# Fitting a helical minibinder to a bacterial cupin

The surface this binder covers belongs to a bacterial cupin and is built largely from loops. One carries P56 and L57, another P89, P90 and G91, and a third L113, N114 and E116. R36 sits in a further loop, while neighbouring strands supply W87, E111, A112 and R119. An 84-residue minibinder lays its second and third helices across this mix of nonpolar and charged side chains.

The target: MDIKRSGSQPSRRAPAENFTGTVRVDPLFQAPEPARVTGSSVTFEPGARTNWHTHPLGQTLLITAGLGWVQRDGGPIEEVRPGDVVWIPPGEKHWHGASPTTAMTHIAIQEALNGETARWLERVSDEDYRR

The starting binder: SLMKKLAKELIKLAKKYLKLGKKIGEEDDAKGYAIVVADVIAMADEEKAIKMAKELIEILKARIKHAEAALKSGNHAKNKKDNQ

The two are predicted to dock like this:
């Protein structure tokens, strides 16, 4: 049994290439091979969000704080709150982030396919975000 | 070529899982895997595509085995209703 203590891993800022606004990543775990699962806690300031992207083996989001927005390609923006769980199927184009006025924190859990957890696509413009 | 052989296998497995996934309430997942298969087949870096294809074949075989077990047990419909 291995307990990873809160605060034992450094926080980092999410790369501006793949995110809009201020986003903090707090690593949680990376399971040793042959497992392929990784997890992080991710905090979005109001208005901050990911680019459009996909996960080759899917992604689970567990909302832990604040008010989040999620959108699949071709669908409406949907609101998510603490306690909500979002399953994003393999290959589904989507984005997620905070609402315009309230920060959001979620745990993200995904699996790697040949070491890759995500395929990053275009930025979510301010115009598309308002919709 | 090796990639052509792997692509044929991936397409076969993705189609099989799509059919089974519809029956067990996993259609979105199965459609998603079909998209991932298409992405791997279209990848310009053939060496990387081969590595991803080999791993994805094993993943799809496991998904199919899961779906076949769920159909035999009849659990899929009850479990989804009970979890809501």
């Amino acid at each position: 049994m291995d307990i990873k203590r809160s605060g034992s891993q450094p926080s980092r800022r999410a790369p501006a290439e793949n995110f809009t606004g201020t986003v903090r990543v707090d690593p949680l775990f990376q399971a040793p091979e042959p497992a392929r699962v990784t997890g992080s806690s991710v905090t979005f300031e109001p208005g901050a969000r990911t680019n459009w992207h996909t996960h080759p083996l899917g992604q689970t989001l567990l909302i832990t704080a604040g008010l989040g927005w999620v959108q699949r390609d071709g669908g409406p923006i949907e609101e998510v709150r603490p306690g909500d769980v979002v399953w994003i199927p393999p290959g589904e184009k989507h984005w997620h982030g905070a609402s315009p006025t309230t920060a959001m924190t979620h745990i993200a859990i995904q699996e790697a396919l040949n070491g890759e957890t995500a395929r990053w696509l275009e930025r979510v413009s301010d115009e598309d975000y308002r919709r | 070529s090796l990639m052509k052989k792997l692509a044929k296998e991936l397409i076969k497995l993705a189609k099989k899982y799509l059919k089974l996934g519809k029956k067990i309430g996993e259609e979105d997942d199965a459609k998603g895997y079909a998209i991932v298969v298409a992405d791997v087949i279209a990848m310009a870096d053939e060496e990387k595509a081969i590595k991803m294809a080999k791993e994805l074949i094993e993943i799809l075989k496991a998904r199919i085995k899961h779906a076949e077990a769920a159909l035999k047990s009849g659990n899929h419909a009850k479990n989804k209703k009970d979890n809501q």

Every structure and outcome here comes from a model's prediction, with nothing measured in an experiment. Each mutant is made from the best design so far, the incumbent, and compared with it. Mutations always belong to the binder, and the residues they touch belong to the target.

## Helix 3 and the target's R36 and L113

The first mutant is D28→V/I59→D. On helix 2, D28 only grazes P89, while I59 on helix 3 rests against R36 and L57. Predicted engagement of the target wanes sharply, and the starting design stays. The model cannot place this mutant with confidence. Putting a carboxylate where isoleucine covered L57 is a plausible cause, even with R36 nearby, though D28→V may contribute.

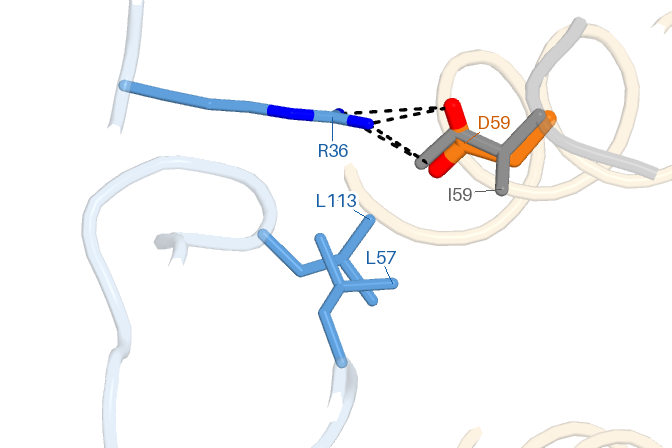
I59→D beside R36, L57 and L113, with the old side chain in gray, the new one in orange and target residues in blue. Throughout, dashed lines are the polar contacts of just the one model drawn; the description keeps to bonds found in a majority of the models.

Next comes M52→F/K54→Q/E55→D, all on helix 3. M52 lies against L113 and N114, and K54 has no lasting contact. E55 forms a salt bridge with R36, leans on L113 and hydrogen bonds to the N114 backbone. With these mutations, predicted association seems to improve, and all three enter the new incumbent. F52 extends its packing to E116, D55 keeps the glutamate's contacts, and Q54 stays off the target. The binder's I35 now meets G91, and its L56 meets L113. A broad ring and a shorter acid may seat the helices more snugly, but no mutation can claim the gain alone.

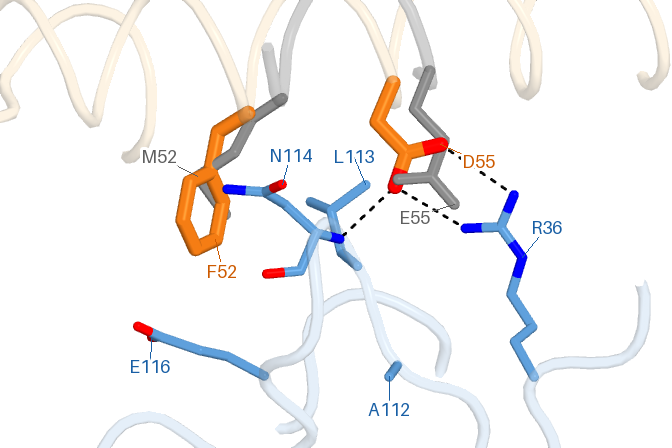
E55→D and M52→F with the target's R36, A112, L113, N114 and E116.

D28→E/F52→Y lengthens the acid near P89 and adds a hydroxyl to the ring lying on L113, N114 and E116. According to the structural model, this decreases binding, so the incumbent stands. Y52 keeps the packing and adds a hydrogen bond to E116, but E28 approaches the target's E92, and I35 leaves G91. Repulsion between the glutamates may outweigh the new bond, or the hydroxyl may itself disturb the fit.

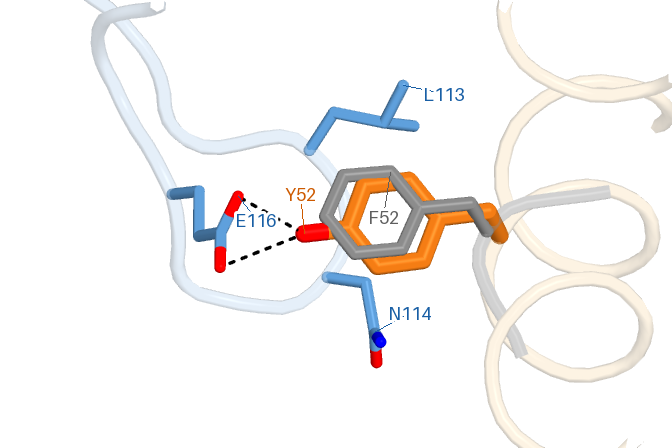
F52→Y against the target's L113, N114 and E116.

## Helix 2 and the proline loops

G32→Q/L56→I alters a glycine that skims P90 and G91, and the leucine that touches L113. I'd call it a heavy loser for predicted binding, and it is dropped. No reliable complex emerges. Glutamine probably needs more room than the loop leaves at position 32, and a beta-branched isoleucine may also fit poorly at 56.

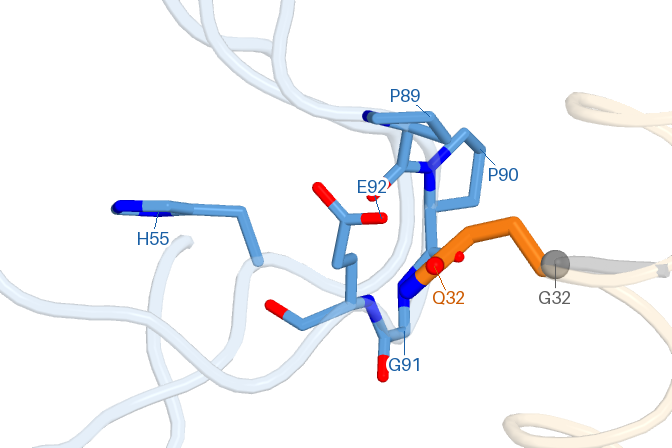
G32→Q laid onto the incumbent's pose, near the target's P89, P90, G91 and E92.

In Y33→P/K51→R, the helix 2 tyrosine starts out against L57 and P90, and the helix 3 lysine just brushes N114. The pair is likely detrimental to binding relative to the incumbent, which remains. P33 has no stable contact, R51 still only brushes N114, and the binder's R63 gains a salt bridge to E111. That bridge apparently cannot offset losing the ring, and proline may also distort the helix.

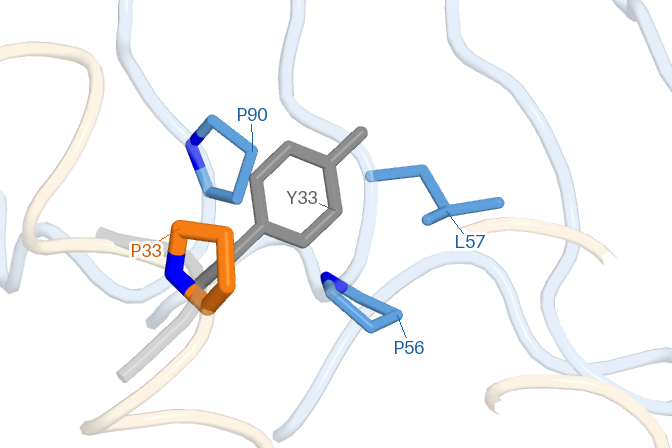
Y33→P facing the target's P56, L57 and P90.

I35→V/H76→Y/N79→S trims the helix 2 residue resting on G91 and changes two positions near the binder's C terminus that make no steady contact. With these installed, the binder is predicted to be about equivalent, and the incumbent is kept. V35 barely reaches G91, while Y76 and S79 stay clear of the target. Close packing on G91 therefore seems to be worth little by itself.

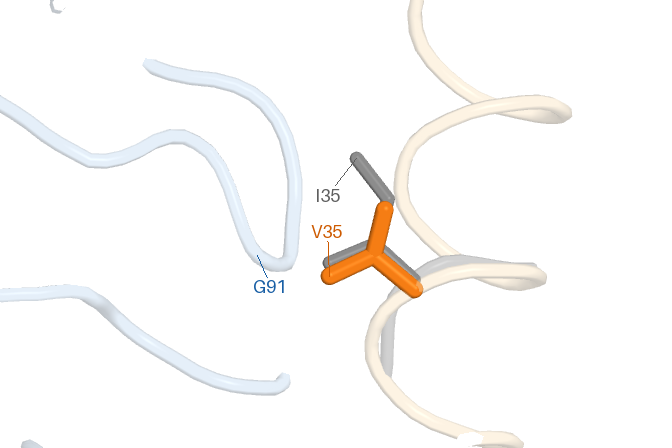
I35→V next to the target's G91.

## The charged rim and the packing beside it

D39→H/K51→I/F52→E replaces helix 2's salt bridge partner for R119, the lysine near N114, and the ring covering L113, N114 and E116. Modelled engagement falls steeply, and the mutant is set aside. Its position on the target is uncertain. Removing an acid near R119 while adding one near E116 looks electrostatically unfavorable, and aromatic packing is given up too.

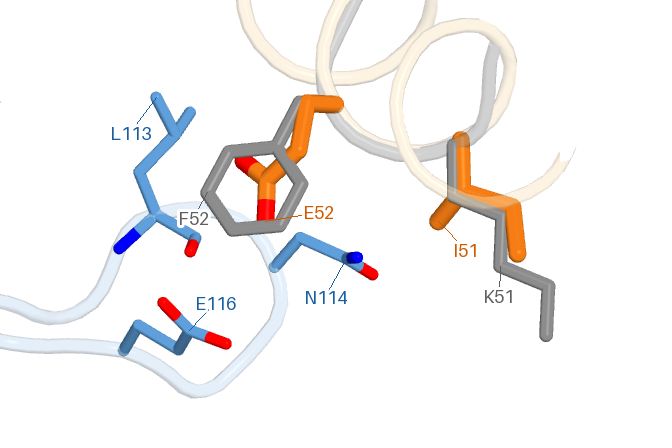
F52→E and K51→I laid onto the incumbent's pose, beside the target's L113, N114 and E116.

Y33→M/D55→E swaps the ring on L57 and P90 for a flexible chain, and restores the original glutamate at the position touching R36, L113 and N114. Predicted association seems to deteriorate badly, so neither mutation is kept. Both new residues retain their predecessors' partners, and only the I35 contact with G91 disappears. That hardly explains so large a drop, although the longer acid could shift how the helices sit.

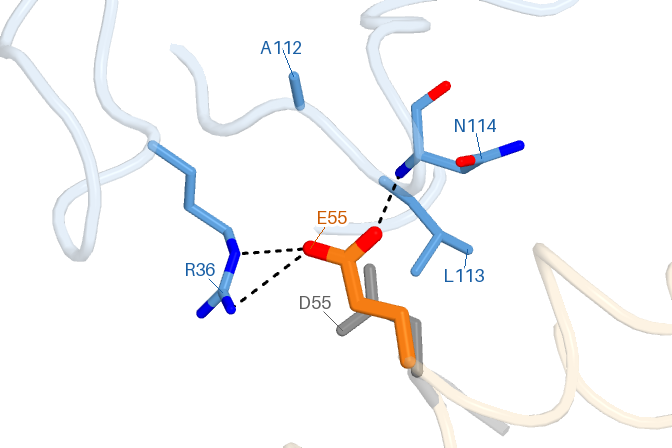
D55→E among the target's R36, A112, L113 and N114.

D29→M/I35→L/D39→N runs along helix 2, where D29 hydrogen bonds to W87, I35 rests on G91 and D39 pairs with R119. The structural model predicts a large decrease in binding, leaving the incumbent in place. M29 packs against W87 and P90 without the hydrogen bond, while L35 and N39 scarcely reach their partners. The added nonpolar contact seems a poor trade for the polar anchors.

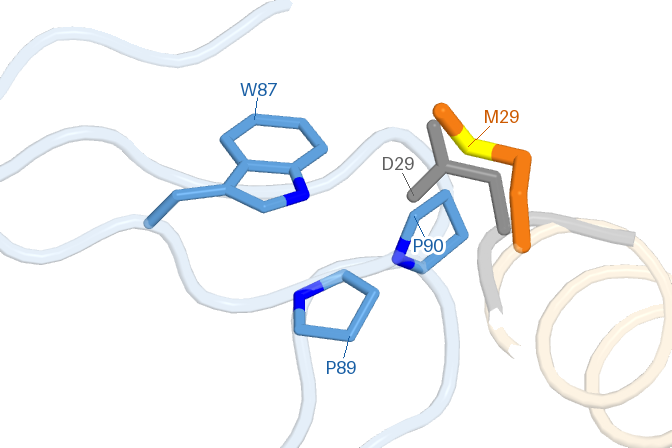
D29→M beside the target's W87, P89 and P90.

## The W87 edge

D29→E/I35→N lengthens the acid bonded to W87 and makes the residue on G91 polar. I'd call this a loser for predicted binding, and it is not carried forward. E29 loses W87 and only grazes P90, N35 hardly touches G91, and the binder's L56 comes off L113. The hydrogen bond appears to depend on aspartate's reach as well as its chemistry, though N35 may share the blame.

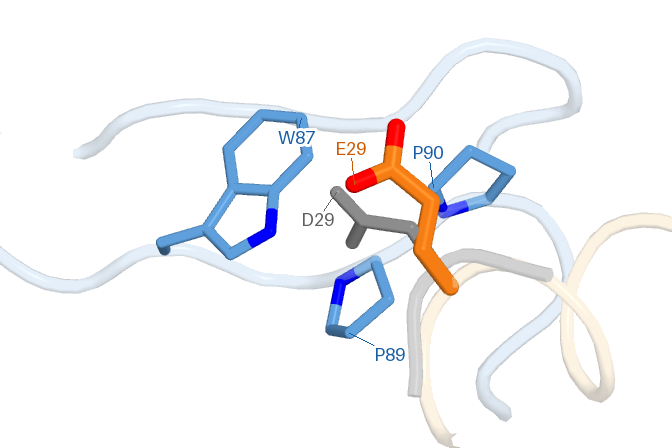
D29→E near the target's W87, P89 and P90.

D29→E/K48→R/K51→S combines the same change at the W87 contact with changes to two helix 3 lysines: K48, which pairs with E116, and K51, at the edge of N114. This is likely to be strongly detrimental to binding, and the incumbent holds. R48 preserves the salt bridge and S51 remains marginal, while E29 again misses W87. The repeated loss supports aspartate at 29, but the contacts don't show why this mutant fares worse than the previous one.

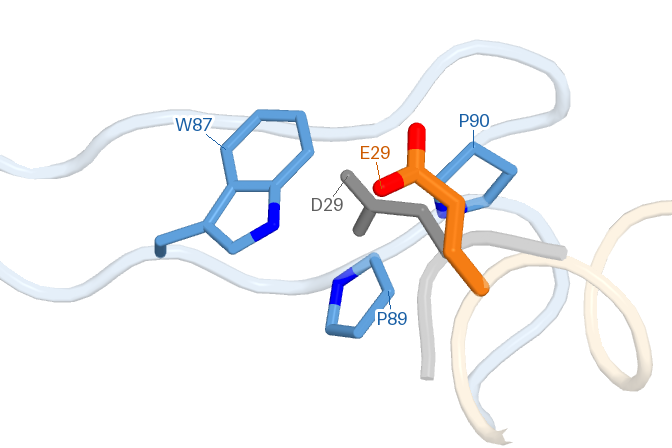
D29→E in this mutant, with the target's W87, P89 and P90.

## Nonpolar contacts on both helices

V36→Y/F52→N enlarges the helix 2 valine lying on P56 and P90, and shrinks the ring on the L113 loop to a polar amide. With both installed, the binder is expected to prove far inferior, and the mutant is discarded. The model finds no convincing placement. Tyrosine may be too bulky to fit by the prolines, while asparagine would cover little of L113.

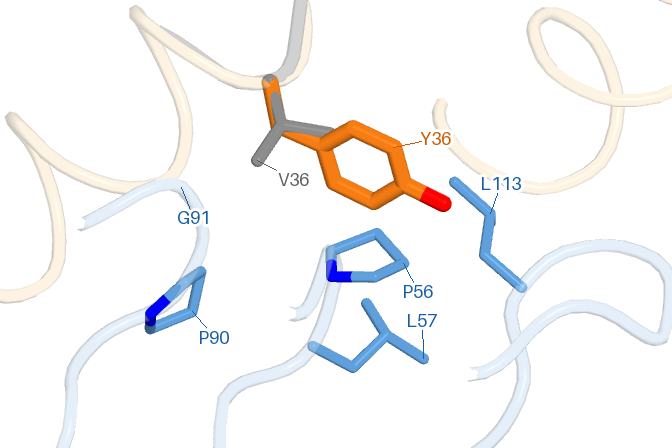
V36→Y laid onto the incumbent's pose, among the target's P56, L57, P90, G91 and L113.

Y33→F/F52→I removes the hydroxyl from the ring on L57 and P90, and puts a branched chain in place of the ring on L113, N114 and E116. Computed engagement weakens greatly, so the incumbent is unchanged. F33 keeps the tyrosine's partners, but I52 reaches only L113, and I35 loses G91. The reduced coverage at 52 is the more visible explanation, although a role for the hydroxyl cannot be excluded.

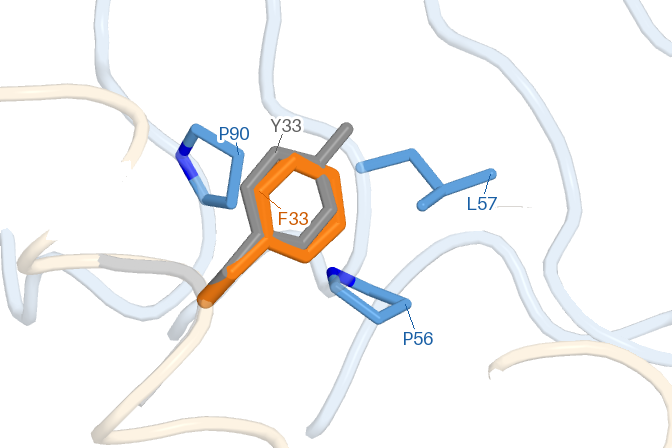
Y33→F against the target's P56, L57 and P90.

S1→N/Y33→L/F52→E changes the N-terminal residue, which has no steady contact, along with the same rings on the L57/P90 patch and the L113 loop. Predicted association seems to deteriorate, and these mutations are left behind. N1 stays away from the target and L33 holds only P90. E52 touches L113 and pairs with R119, but sits close to the like-charged E116. Meanwhile, the binder's D39 loses R119 and I35 loses G91. The new salt bridge thus appears merely to replace an existing one, at a cost in packing.

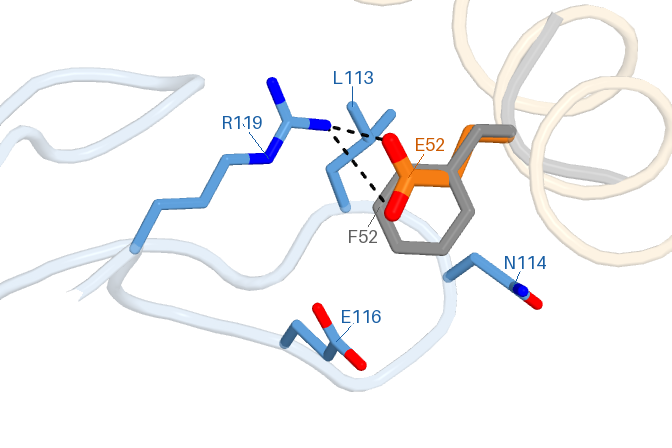
F52→E with the target's L113, N114, E116 and R119.

D29→N/V36→E/F52→Y alters the hydrogen bond partner of W87, the valine on P56 and P90, and the ring on the L113 loop. According to the model, binding decreases markedly, and the incumbent stays. No trustworthy pose results. Since Y52 allowed a defined complex earlier, suspicion falls on burying a charge against the prolines, perhaps compounded by neutralizing position 29.

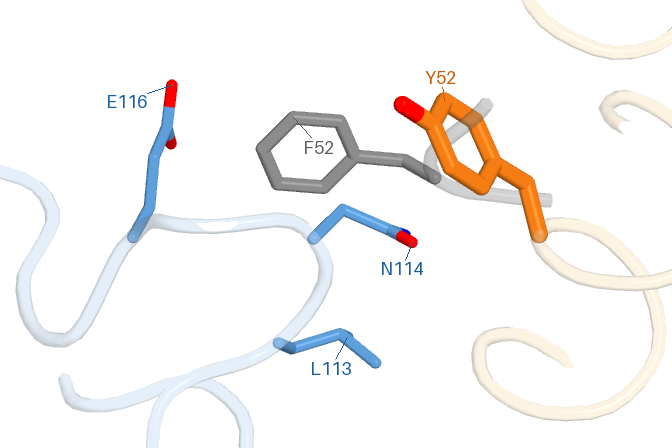
F52→Y in this mutant, beside the target's L113, N114 and E116.

Y33→E/D39→V/F52→I changes the residues that meet L57 and P90, R119, and the L113 loop, respectively. I'd call it a major loser for predicted binding, and it goes no further. The model cannot settle on a bound arrangement. Giving up both rings and the acid facing R119 probably leaves too little to hold the helices in place.

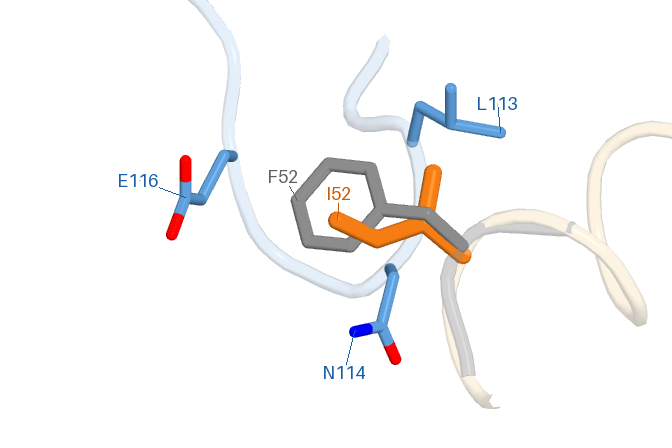
F52→I laid onto the incumbent's pose, by the target's L113, N114 and E116.

K51→H/L56→M replaces the lysine skimming N114 and the leucine resting on L113. Relative to the incumbent, it is likely very detrimental to binding, and it is not adopted. H51 and M56 make much the same contacts as before, while I35 slips off G91. Leucine's shape may matter here, but the contacts leave the size of the loss unexplained.

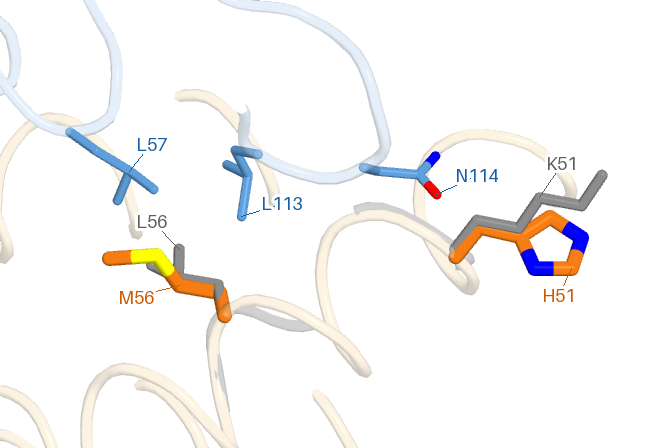
L56→M and K51→H near the target's L57, L113 and N114.

## Behind the binding face and along helix 3

I24→T/A34→F changes one residue on helix 1 and one on helix 2, neither in steady contact with the target. With these installed, the design is predicted to be a superior binder, and it becomes the incumbent. T24 and F34 also stay off the target, yet the binder's D29 gains packing on P90 and its R63 forms a salt bridge with E111. The effect looks indirect, perhaps through a change in how the helices pack together, and cannot be assigned to either mutation alone.

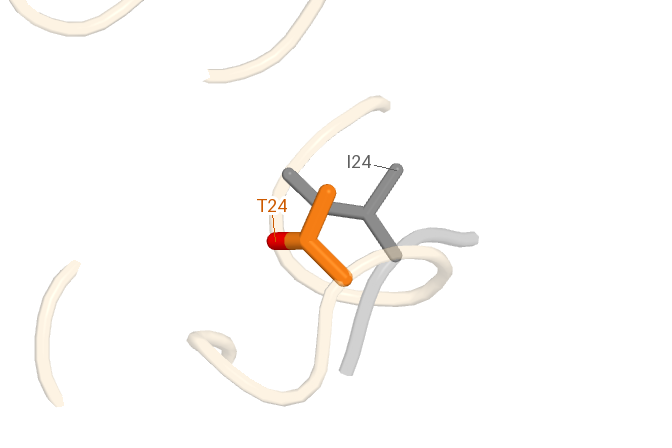
I24→T, with no target residue close enough to be drawn.

D55→E/I59→L lengthens the acid touching R36, L113 and N114, and moves the branch point of the residue on R36 and L57. Predicted engagement wanes dramatically, so the incumbent is retained. E55 and L59 keep the same partners, but the binder's R63 loses E111. A small shift of helix 3 could be responsible. Both mutants that restore E55 fare very poorly, which suggests a preference for aspartate, though each carries a second mutation.

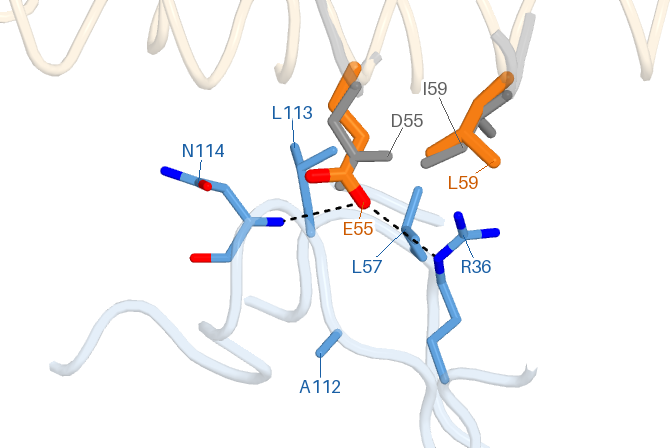
D55→E and I59→L with the target's R36, L57, A112, L113 and N114.

## What this surface asks of a binder

The best design overall combines M52→F/K54→Q/E55→D with I24→T/A34→F. It is predicted to bind far better than the starting design, and its interface is modelled with confidence.

Its sequence: SLMKKLAKELIKLAKKYLKLGKKTGEEDDAKGYFIVVADVIAMADEEKAIKFAQDLIEILKARIKHAEAALKSGNHAKNKKDNQ

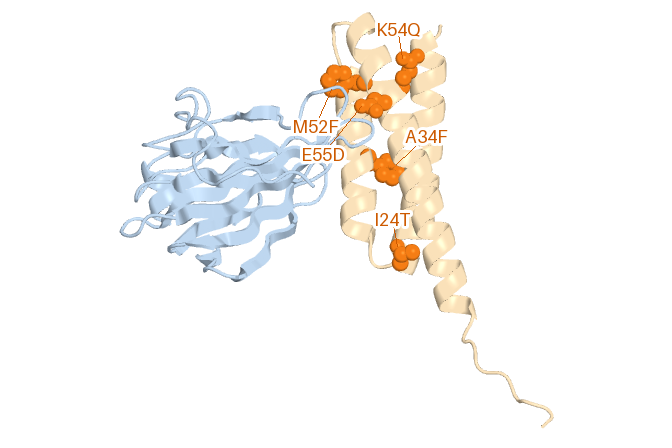
The final complex, with the target in pale blue, the binder in pale orange and side chains that differ from the start as orange spheres.

The predictions favor closely fitted nonpolar side chains on the target's loops. On helix 2, that means tyrosine at 33 for L57 and P90, a compact valine at 36 for P56 and P90, and probably glycine at 32. Position 35, by G91, appears to accept isoleucine or valine. On helix 3, they favor phenylalanine at 52 across L113, N114 and E116, leucine at 56 on L113, and isoleucine at 59 against R36 and L57.

Around that packing, they favor short acids on the binder: D29 for W87, D39 for R119, and D55 for R36 and the N114 backbone. The binder's K48 and R63 supply positive partners for the target's E116 and E111. Away from the interface, T24 and F34 are favored as a pair.

The predictions disfavor acids on the nonpolar patches or near the target's E92 and E116, extra bulk by the prolines, and proline at 33. Even conservative swaps that keep the same partners can accompany a large predicted loss. Because every mutant changes several residues, these preferences are firmer as a combination than at any single position.